# Fitting a minibinder to Squamosa promoter-binding protein 15

The surface this minibinder covers is a stretch of β-strands bordered by loops and short helices. It belongs to a *Streptomyces adustus* protein annotated as Squamosa promoter-binding protein 15.

Target sequence, possibly a single domain: MSWVANVMISVDMADNASVKTLSEWLRTEAPRRTQPEARGVGFLNLLTSTETNQWGGWKNPECAVWAGVLNHADLDALKQRVFETPWREPNMVQLLVMDQEESFFRIWMIRGNELRQFAPLQPNEEDEGFFEDAGFYLNG

Starting binder: GEDPIIKFSELTEEEQERVIRNFLIFMAALRAYYIETGEMTEEEADVFFAEQYRRFRRYVRENR

Modelled complex:
């Protein structure tokens, strides 16, 4: 079965070079979910220099938006790589992921020395898993 | 393990605006991708993305 994840990352404009480095890592080094000896899962393209801003001129665009479709990506490795990147503006980083096996997307943000997830999924919104129960810190 | 959760209400106003804007950009990109690759017809995408918008709006309102 193909394991597709649609990914978008929003960063400060000063961090475009770091996203290019991340994109090259995705292309050549990132581990594949089911084939640990294989490397490379895709790459990211810049969206905000094209048509994604066509719908209006908001307070723009201290952020650059990059996206791509990743195949067989180890999403924990992706998250770790994003966390380890020396962003100039880590508070501006938002990683958005739609995994083909989930019915809703997830967002991660950097806060200090950790990733935190913005939890747009609710247990009663058709998610099969309950382990990410809202309203409390997860207890294993 | 699981990454700690941030609720929408814990974000600053500027962060909230960025989350909303990035959600909209992501939905537009996903729709284009699904239609261009044939994963969805336009009609299927209308249904799928209407649900994504509804869930996101509900989450934002309930966690303001």
């Amino acid at each position: 079965m193909s394991w597709v994840a649609n990914v978008m990352i929003s960063v400060d404009m000063a961090d475009n070079a770091s996203v290019k480095t991340l994109s090259e890592w995705l292309r050549t080094e990132a581990p594949r979910r089911t084939q640990p000896e294989a490397r490379g899962v895709g790459f990211l393209n810049l969206l905000t220099s094209t048509e994604t801003n066509q719908w209006g001129g908001w307070k723009n665009p201290e952020c650059a938006v990059w996206a791509g479709v990743l195949n067989h990506a180890d999403l924990d490795a992706l998250k770790q790589r994003v966390f380890e990147t020396p962003w100039r503006e880590p508070n501006m980083v938002q990683l958005l992921v739609m995994d083909q096996e989930e019915s809703f997307f997830r967002i991660w943000m950097i806060r200090g020395n950790e990733l935190r997830q913005f939890a747009p999924l609710q247990p009663n919104e058709e998610d099969e898993g309950f382990f990410e129960d809202a309203g409390f810190y997860l207890n294993g | 393990g699981e990454d700690p959760i941030i609720k929408f209400s814990e974000l600053t106003e500027e962060e909230q605006e960025r989350v909303i804007r990035n959600f909209l950009i992501f939905m537009a990109a996903l729709r284009a991708y699904y239609i261009e690759t044939g994963e969805m017809t336009e009609e299927e995408a209308d249904v799928f993305f209407a649900e994504q918008y509804r869930r996101f709006r509900r989450y934002v309102r309930e966690n303001r």

The binder has 64 residues, with an N-terminal loop followed by two helices. All structures are modeled, and every verdict on binding is a prediction drawn from them rather than a measurement. Each round makes one mutation in the working design, the best binder so far, and is compared with it.

## Round 1: D3N

Asp3, in the binder's loop, forms a salt bridge with target Lys79, hydrogen-bonds to Trp108 and Gln117, and touches Leu115. What does removing its charge do?

Result: The ranking is about the same, and Asp3 stays. Asn3 holds no steady contact and the binder shifts, gaining packing elsewhere that may offset the loss.

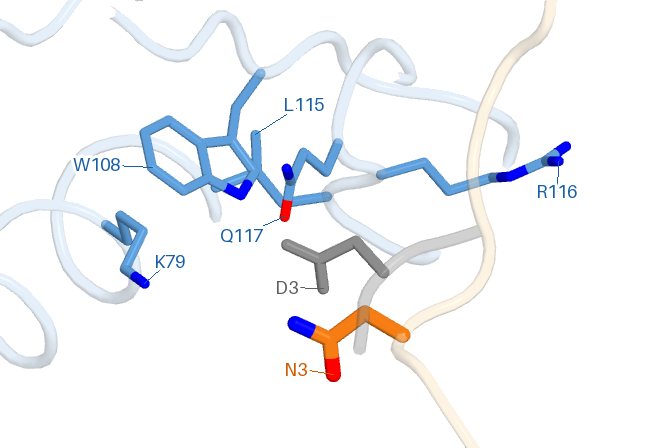
D3N near target Lys79 and Trp108, with the old side chain gray, the new one orange and target residues blue. Here and below, any dashes link polar atoms that lie close in one sampled model; a bond that most other predictions lack is treated as absent in the text.

## Round 2: N22A

Asn22, in helix 1, hydrogen-bonds to target Ser10 and Gln94 while resting on Met8 and Leu96. How does alanine compare?

Result: It ranks far lower, and Asn22 stays. No reliable complex emerges, plausibly because a methyl group cannot supply either hydrogen bond.

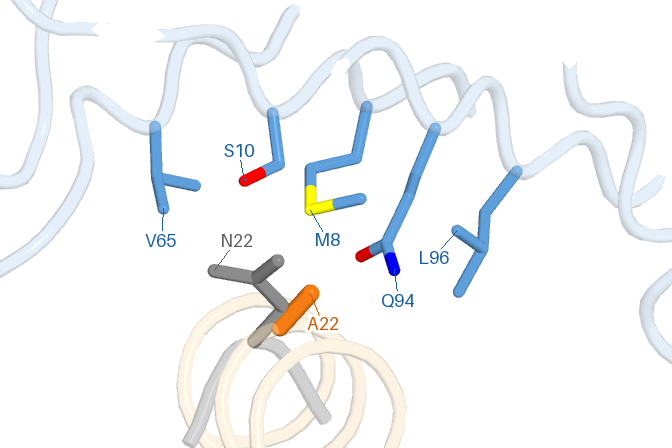
N22A beside target Met8, Ser10, Gln94 and Leu96.

## Round 3: E15Q

Glu15, in helix 1, pairs with target Arg111. What happens with its neutral amide counterpart?

Result: The mutation is predicted to diminish binding greatly and is dropped. Gln15 only grazes target Gln94 and the binder moves, suggesting that the lost salt bridge helps position it.

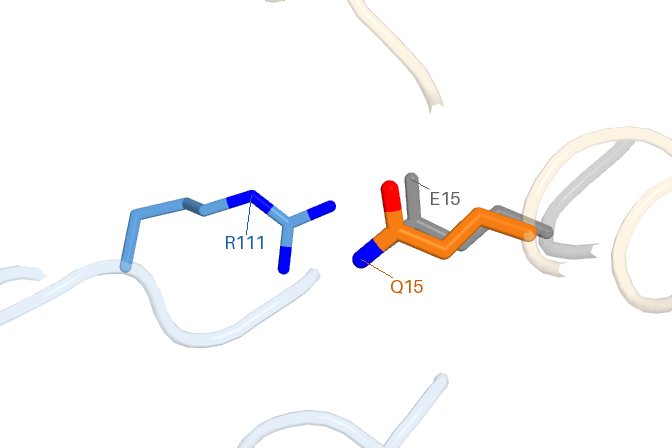
E15Q beside target Arg111.

## Round 4: L24Y

Leu24, in helix 1, has no steady partner on the target. What does a larger, aromatic side chain change?

Result: The ranking holds level, so Leu24 remains. Tyrosine finds no lasting contact either, which probably explains the tie.

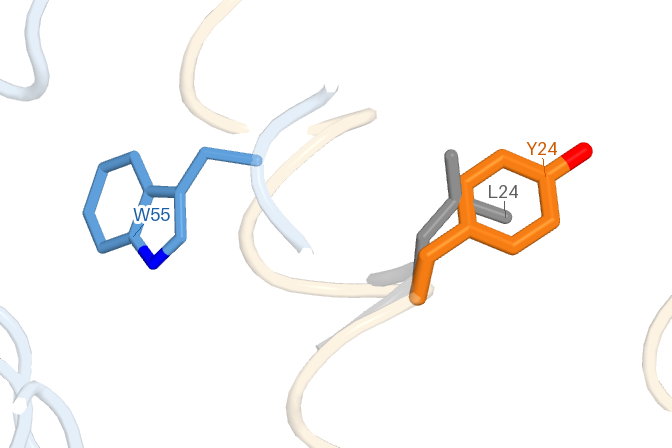
L24Y near target Trp55.

## Round 5: F56Y

Phe56, in helix 2, lies against target Phe105. What follows from adding a hydroxyl?

Result: The variant is expected to be a much weaker binder, and Phe56 stays. Tyr56 touches target Phe105 and Pro120, but the binder shifts, and its Asp3 and Tyr59 lose contacts. Accommodating a polar group at this nonpolar patch may force the move.

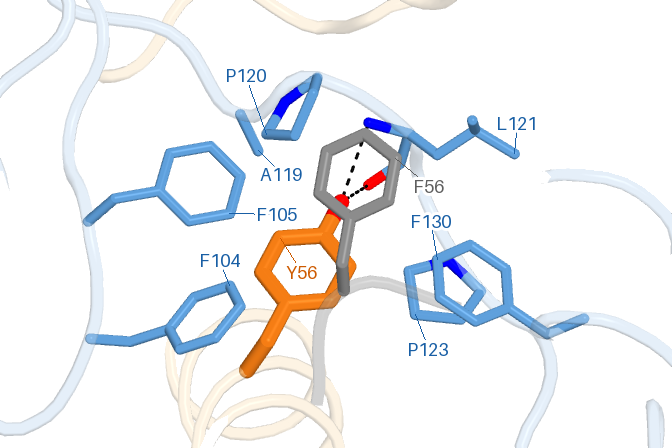
F56Y near target Phe105 and Pro120, with the old binder overlaid on the new pose.

## Round 6: F26Y

Phe26, in helix 1, nestles among target Asn6, Val7, Met8, Leu96, Val97, Met98 and Phe105. How does tyrosine fare here?

Result: It ranks far lower and is discarded. The binder cannot be placed with confidence; this largely hydrophobic pocket probably lacks room or a partner for the hydroxyl.

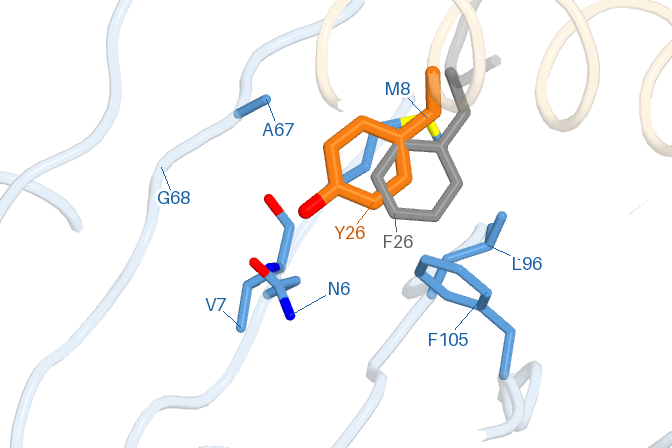
F26Y among target Asn6, Met8, Leu96 and Phe105.

## Round 7: E15D

Binder Glu15 makes a salt bridge to target Arg111. What if the acid is one carbon shorter?

Result: The mutation is predicted to boost binding and joins the working design. Asp15 keeps the bridge, while binder Arg18 pairs with target Glu62 and binder Arg21 meets target Trp55; binder Leu11 and Glu17 each give up a contact. Together with E15Q, this suggests that the charge matters and the shorter reach seats the helix better.

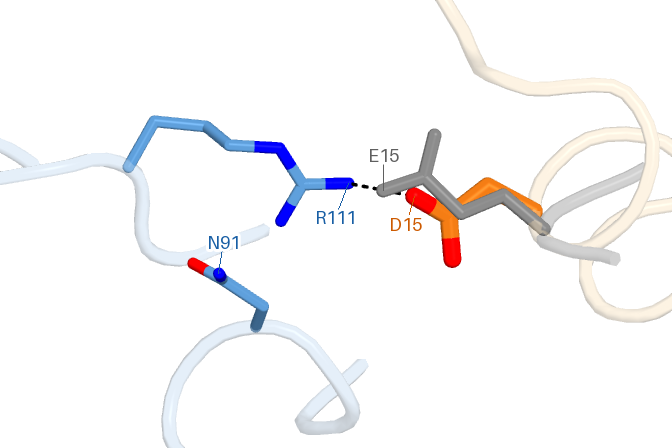
E15D beside target Asn91 and Arg111.

## Round 8: F23P

Phe23, within helix 1, contacts target Phe105. What is the effect of proline?

Result: A much weaker binder is expected, so Phe23 stays. The modeled placement becomes uncertain. Proline removes the aromatic ring and a backbone hydrogen-bond donor, likely disturbing both packing and helix.

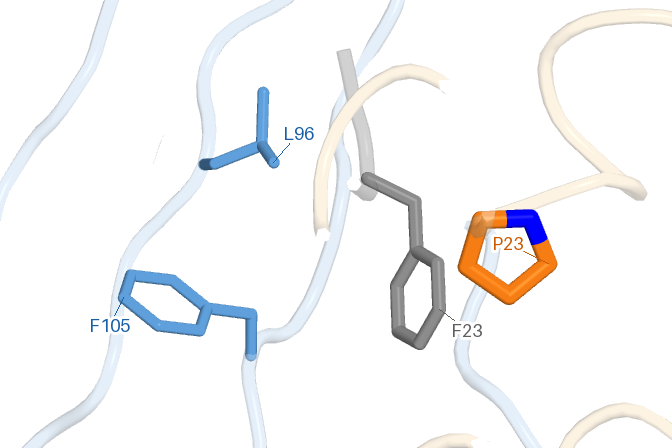
F23P near target Leu96 and Phe105.

## Round 9: I5N

Ile5, in the binder's loop, leans on target Gln117. How does a polar residue of similar size do?

Result: The variant ranks far lower and is set aside. Asn5 hydrogen-bonds to target Gln117 and, through backbone, Arg116. However, binder Asp3 loses its hold on target Lys79, Trp108 and Leu115, and binder Glu14 nears the like-charged target Glu62. These costs may outweigh the new bonds.

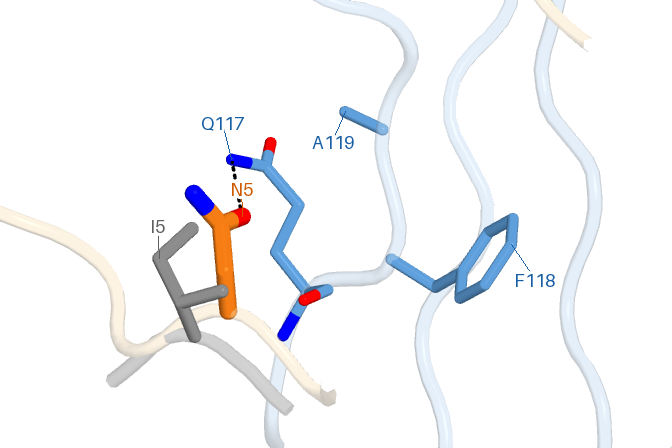
I5N alongside target Gln117, Phe118 and Ala119.

## Round 10: E51Q

Glu51, in helix 2, makes no persistent target contact. Does its charge matter?

Result: Predicted binding is essentially unchanged, and Glu51 remains. Gln51 is equally unengaged, so the charge seems to contribute little.

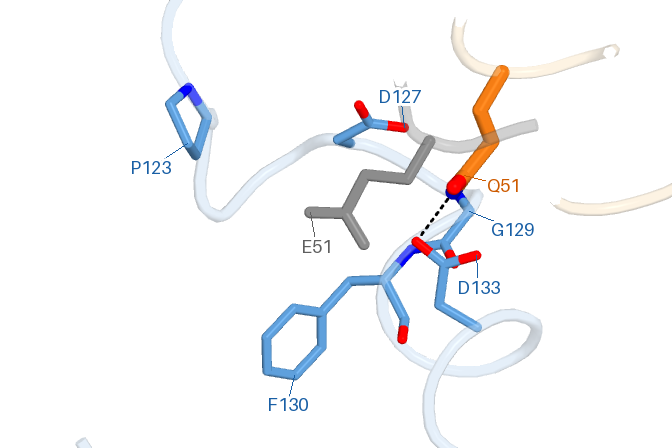
E51Q near target Asp127, Phe130 and Asp133.

## Round 11: V19H

Val19, in helix 1, sits against target Phe118. What happens when histidine takes its place?

Result: The ranking falls steeply, and Val19 stays. There is no dependable pose, perhaps because a bulkier, polar ring fits poorly in this hydrophobic spot.

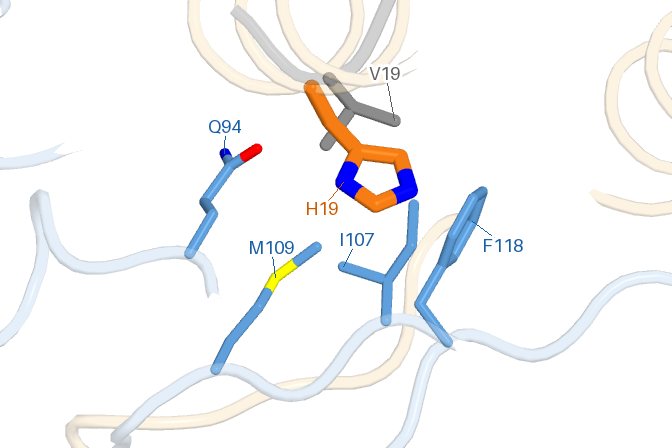
V19H overlaid on the earlier pose, near target Ile107, Met109 and Phe118.

## Round 12: R58N

Arg58, in helix 2, just brushes target Leu121. What does a short, neutral side chain do?

Result: The two rank alike, and Arg58 is retained. Asn58 has no regular partner, but there was apparently little to lose.

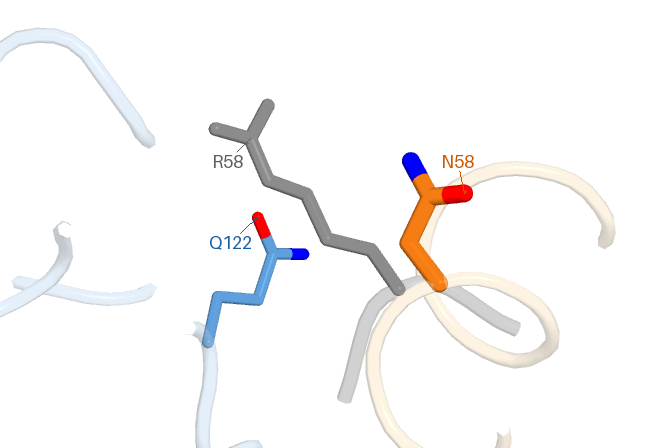
R58N near target Gln122, with the old binder overlaid on the new pose.

## Round 13: L30T

Leu30, in helix 1, contacts target Asn6 and Met98. How does the smaller, more polar threonine compare?

Result: This variant is expected to be a stronger binder and becomes the working design. Thr30 keeps both partners. Binder Ile6, Leu11 and Val19 gain packing against target Arg111, Phe118 and Gln94, respectively, while the binder's contacts from Arg18 to target Glu62, Arg21 to target Trp55 and Ile25 to target Val65 lapse. Less bulk may let the helix settle differently, though the local contacts do not explain the gain.

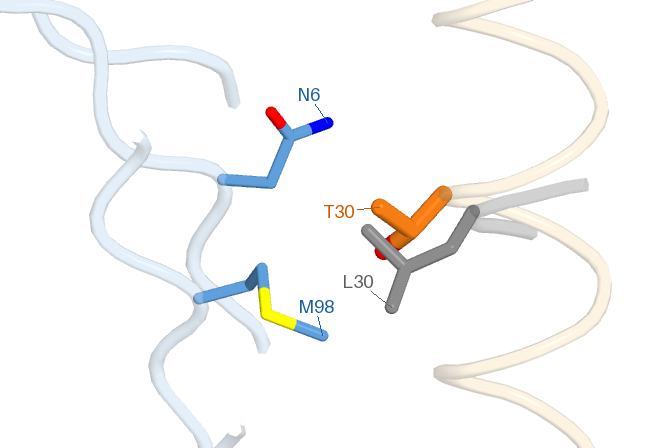
L30T beside target Asn6 and Met98.

## Round 14: R54Y

Arg54, in helix 2, touches target Asp127. What comes of trading its charge for an aromatic ring?

Result: The ranking hardly moves, so Arg54 stays. Tyr54 lies against target Ala134 and Leu138 instead, apparently an even exchange.

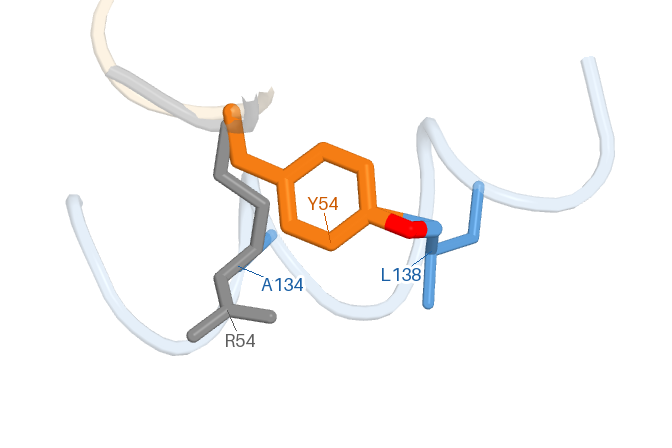
R54Y near target Ala134 and Leu138, with the old binder overlaid on the new pose.

## Round 15: L11A

Leu11, in the binder's loop, spans target Met109 and Phe118. What does trimming it do?

Result: The mutation is predicted to diminish binding sharply and is not kept. Ala11 still reaches target Phe118, but both it and binder Val19 lose target Met109, probably leaving a hydrophobic cluster underfilled.

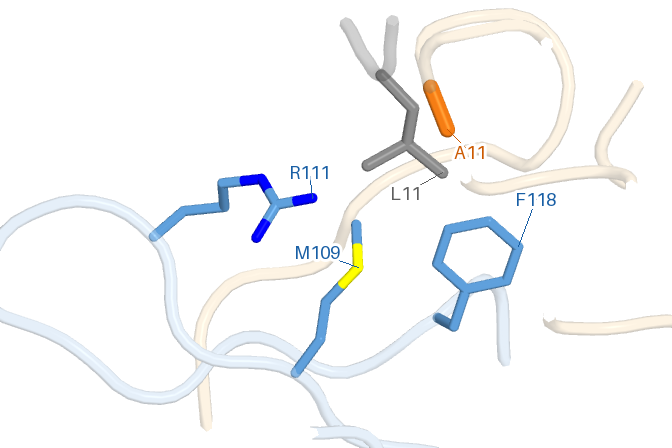
L11A beside target Met109, Arg111 and Phe118.

## Round 16: F48P

Phe48, in helix 2, rests on target Met98 and Ser103. How does proline fare at this position?

Result: It ranks far lower, and Phe48 remains. The complex is too uncertain to interpret, and lost packing, helix distortion or both could be responsible.

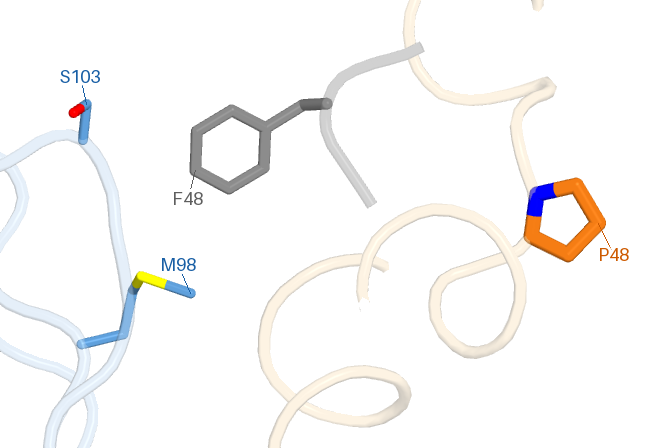
F48P overlaid on the earlier pose, near target Met98 and Ser103.

## Round 17: F26S

Binder Phe26 now contacts target Asn6 through Met8 and Leu96 through Met98. What if a small polar residue replaces it?

Result: Serine is expected to give a far weaker binder and is rejected. No trustworthy placement is found, presumably because the pocket is left mostly empty.

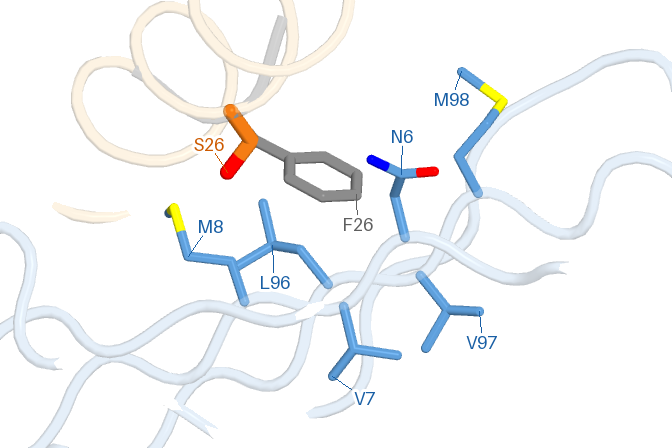
F26S overlaid on the earlier pose, among target Asn6, Met8, Leu96 and Met98.

## Round 18: F26M

Binder Phe26 occupies that same pocket, by target Met8 and Leu96. How does flexible, hydrophobic methionine do?

Result: The design ranks much lower, with no convincing pose, and Phe26 stays. Alongside tyrosine and serine, this suggests that the pocket needs a flat, nonpolar ring of just this size.

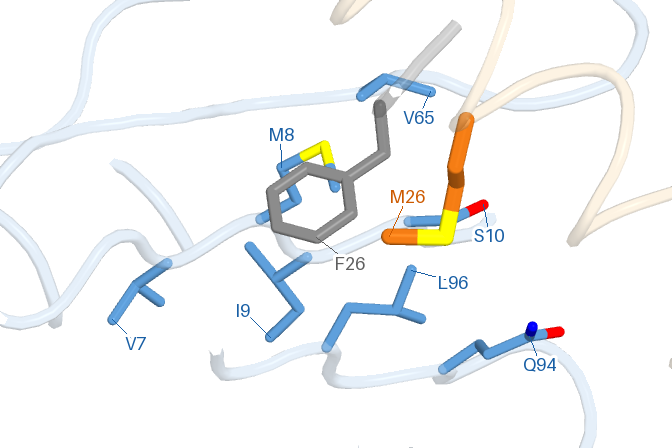
F26M near target Val7, Met8, Val65 and Leu96.

## Round 19: R57Q

Arg57, in helix 2, lies against target Phe130 and forms a salt bridge with Asp133. What does glutamine change?

Result: Predicted binding is about equal, and Arg57 is kept. Gln57 maintains neither contact, so they seem to add little, as is common for salt bridges exposed to water.

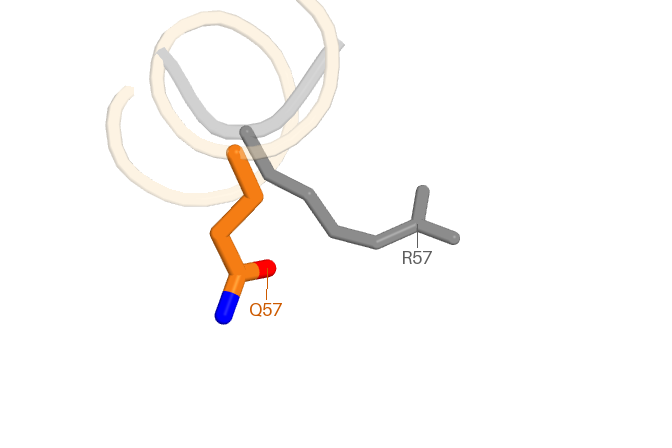
R57Q with the old binder overlaid on the new pose and no target residue close enough to draw.

## The resulting design

The best design carries E15D+L30T. It ranks far higher than the start, and its interface is modeled with confidence.

Final sequence: GEDPIIKFSELTEEDQERVIRNFLIFMAATRAYYIETGEMTEEEADVFFAEQYRRFRRYVRENR

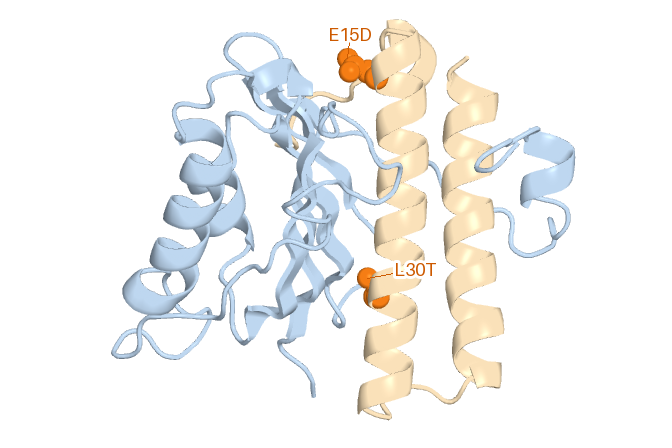
The final complex, with the target pale blue, the binder pale orange and the E15D+L30T side chains as orange spheres.

## What this target wants from a binder

The predictions favor a closely fitted hydrophobic core. Binder Phe26 fills the pocket around target Met8, Leu96 and Met98, while aliphatic Leu11 and Val19 on the binder cover target Met109 and Phe118. Binder Phe23 and Phe56 meet target Phe105, and binder Phe48 meets target Met98, although positions 23 and 48 are tested only with proline.

Around that core, the favored binder has Asn22 hydrogen-bonding to target Ser10 and Gln94, and an acid at position 15, preferably aspartate, facing target Arg111. Threonine is preferred to leucine at binder position 30, and isoleucine to asparagine at position 5.

The predictions argue against hydroxyls on binder Phe26 or Phe56, smaller or more polar core residues, a neutral position 15, and proline within the helices. Binder positions 3, 24, 51, 54, 57 and 58 each tolerate the one substitution tried, even where it removes a modeled salt bridge.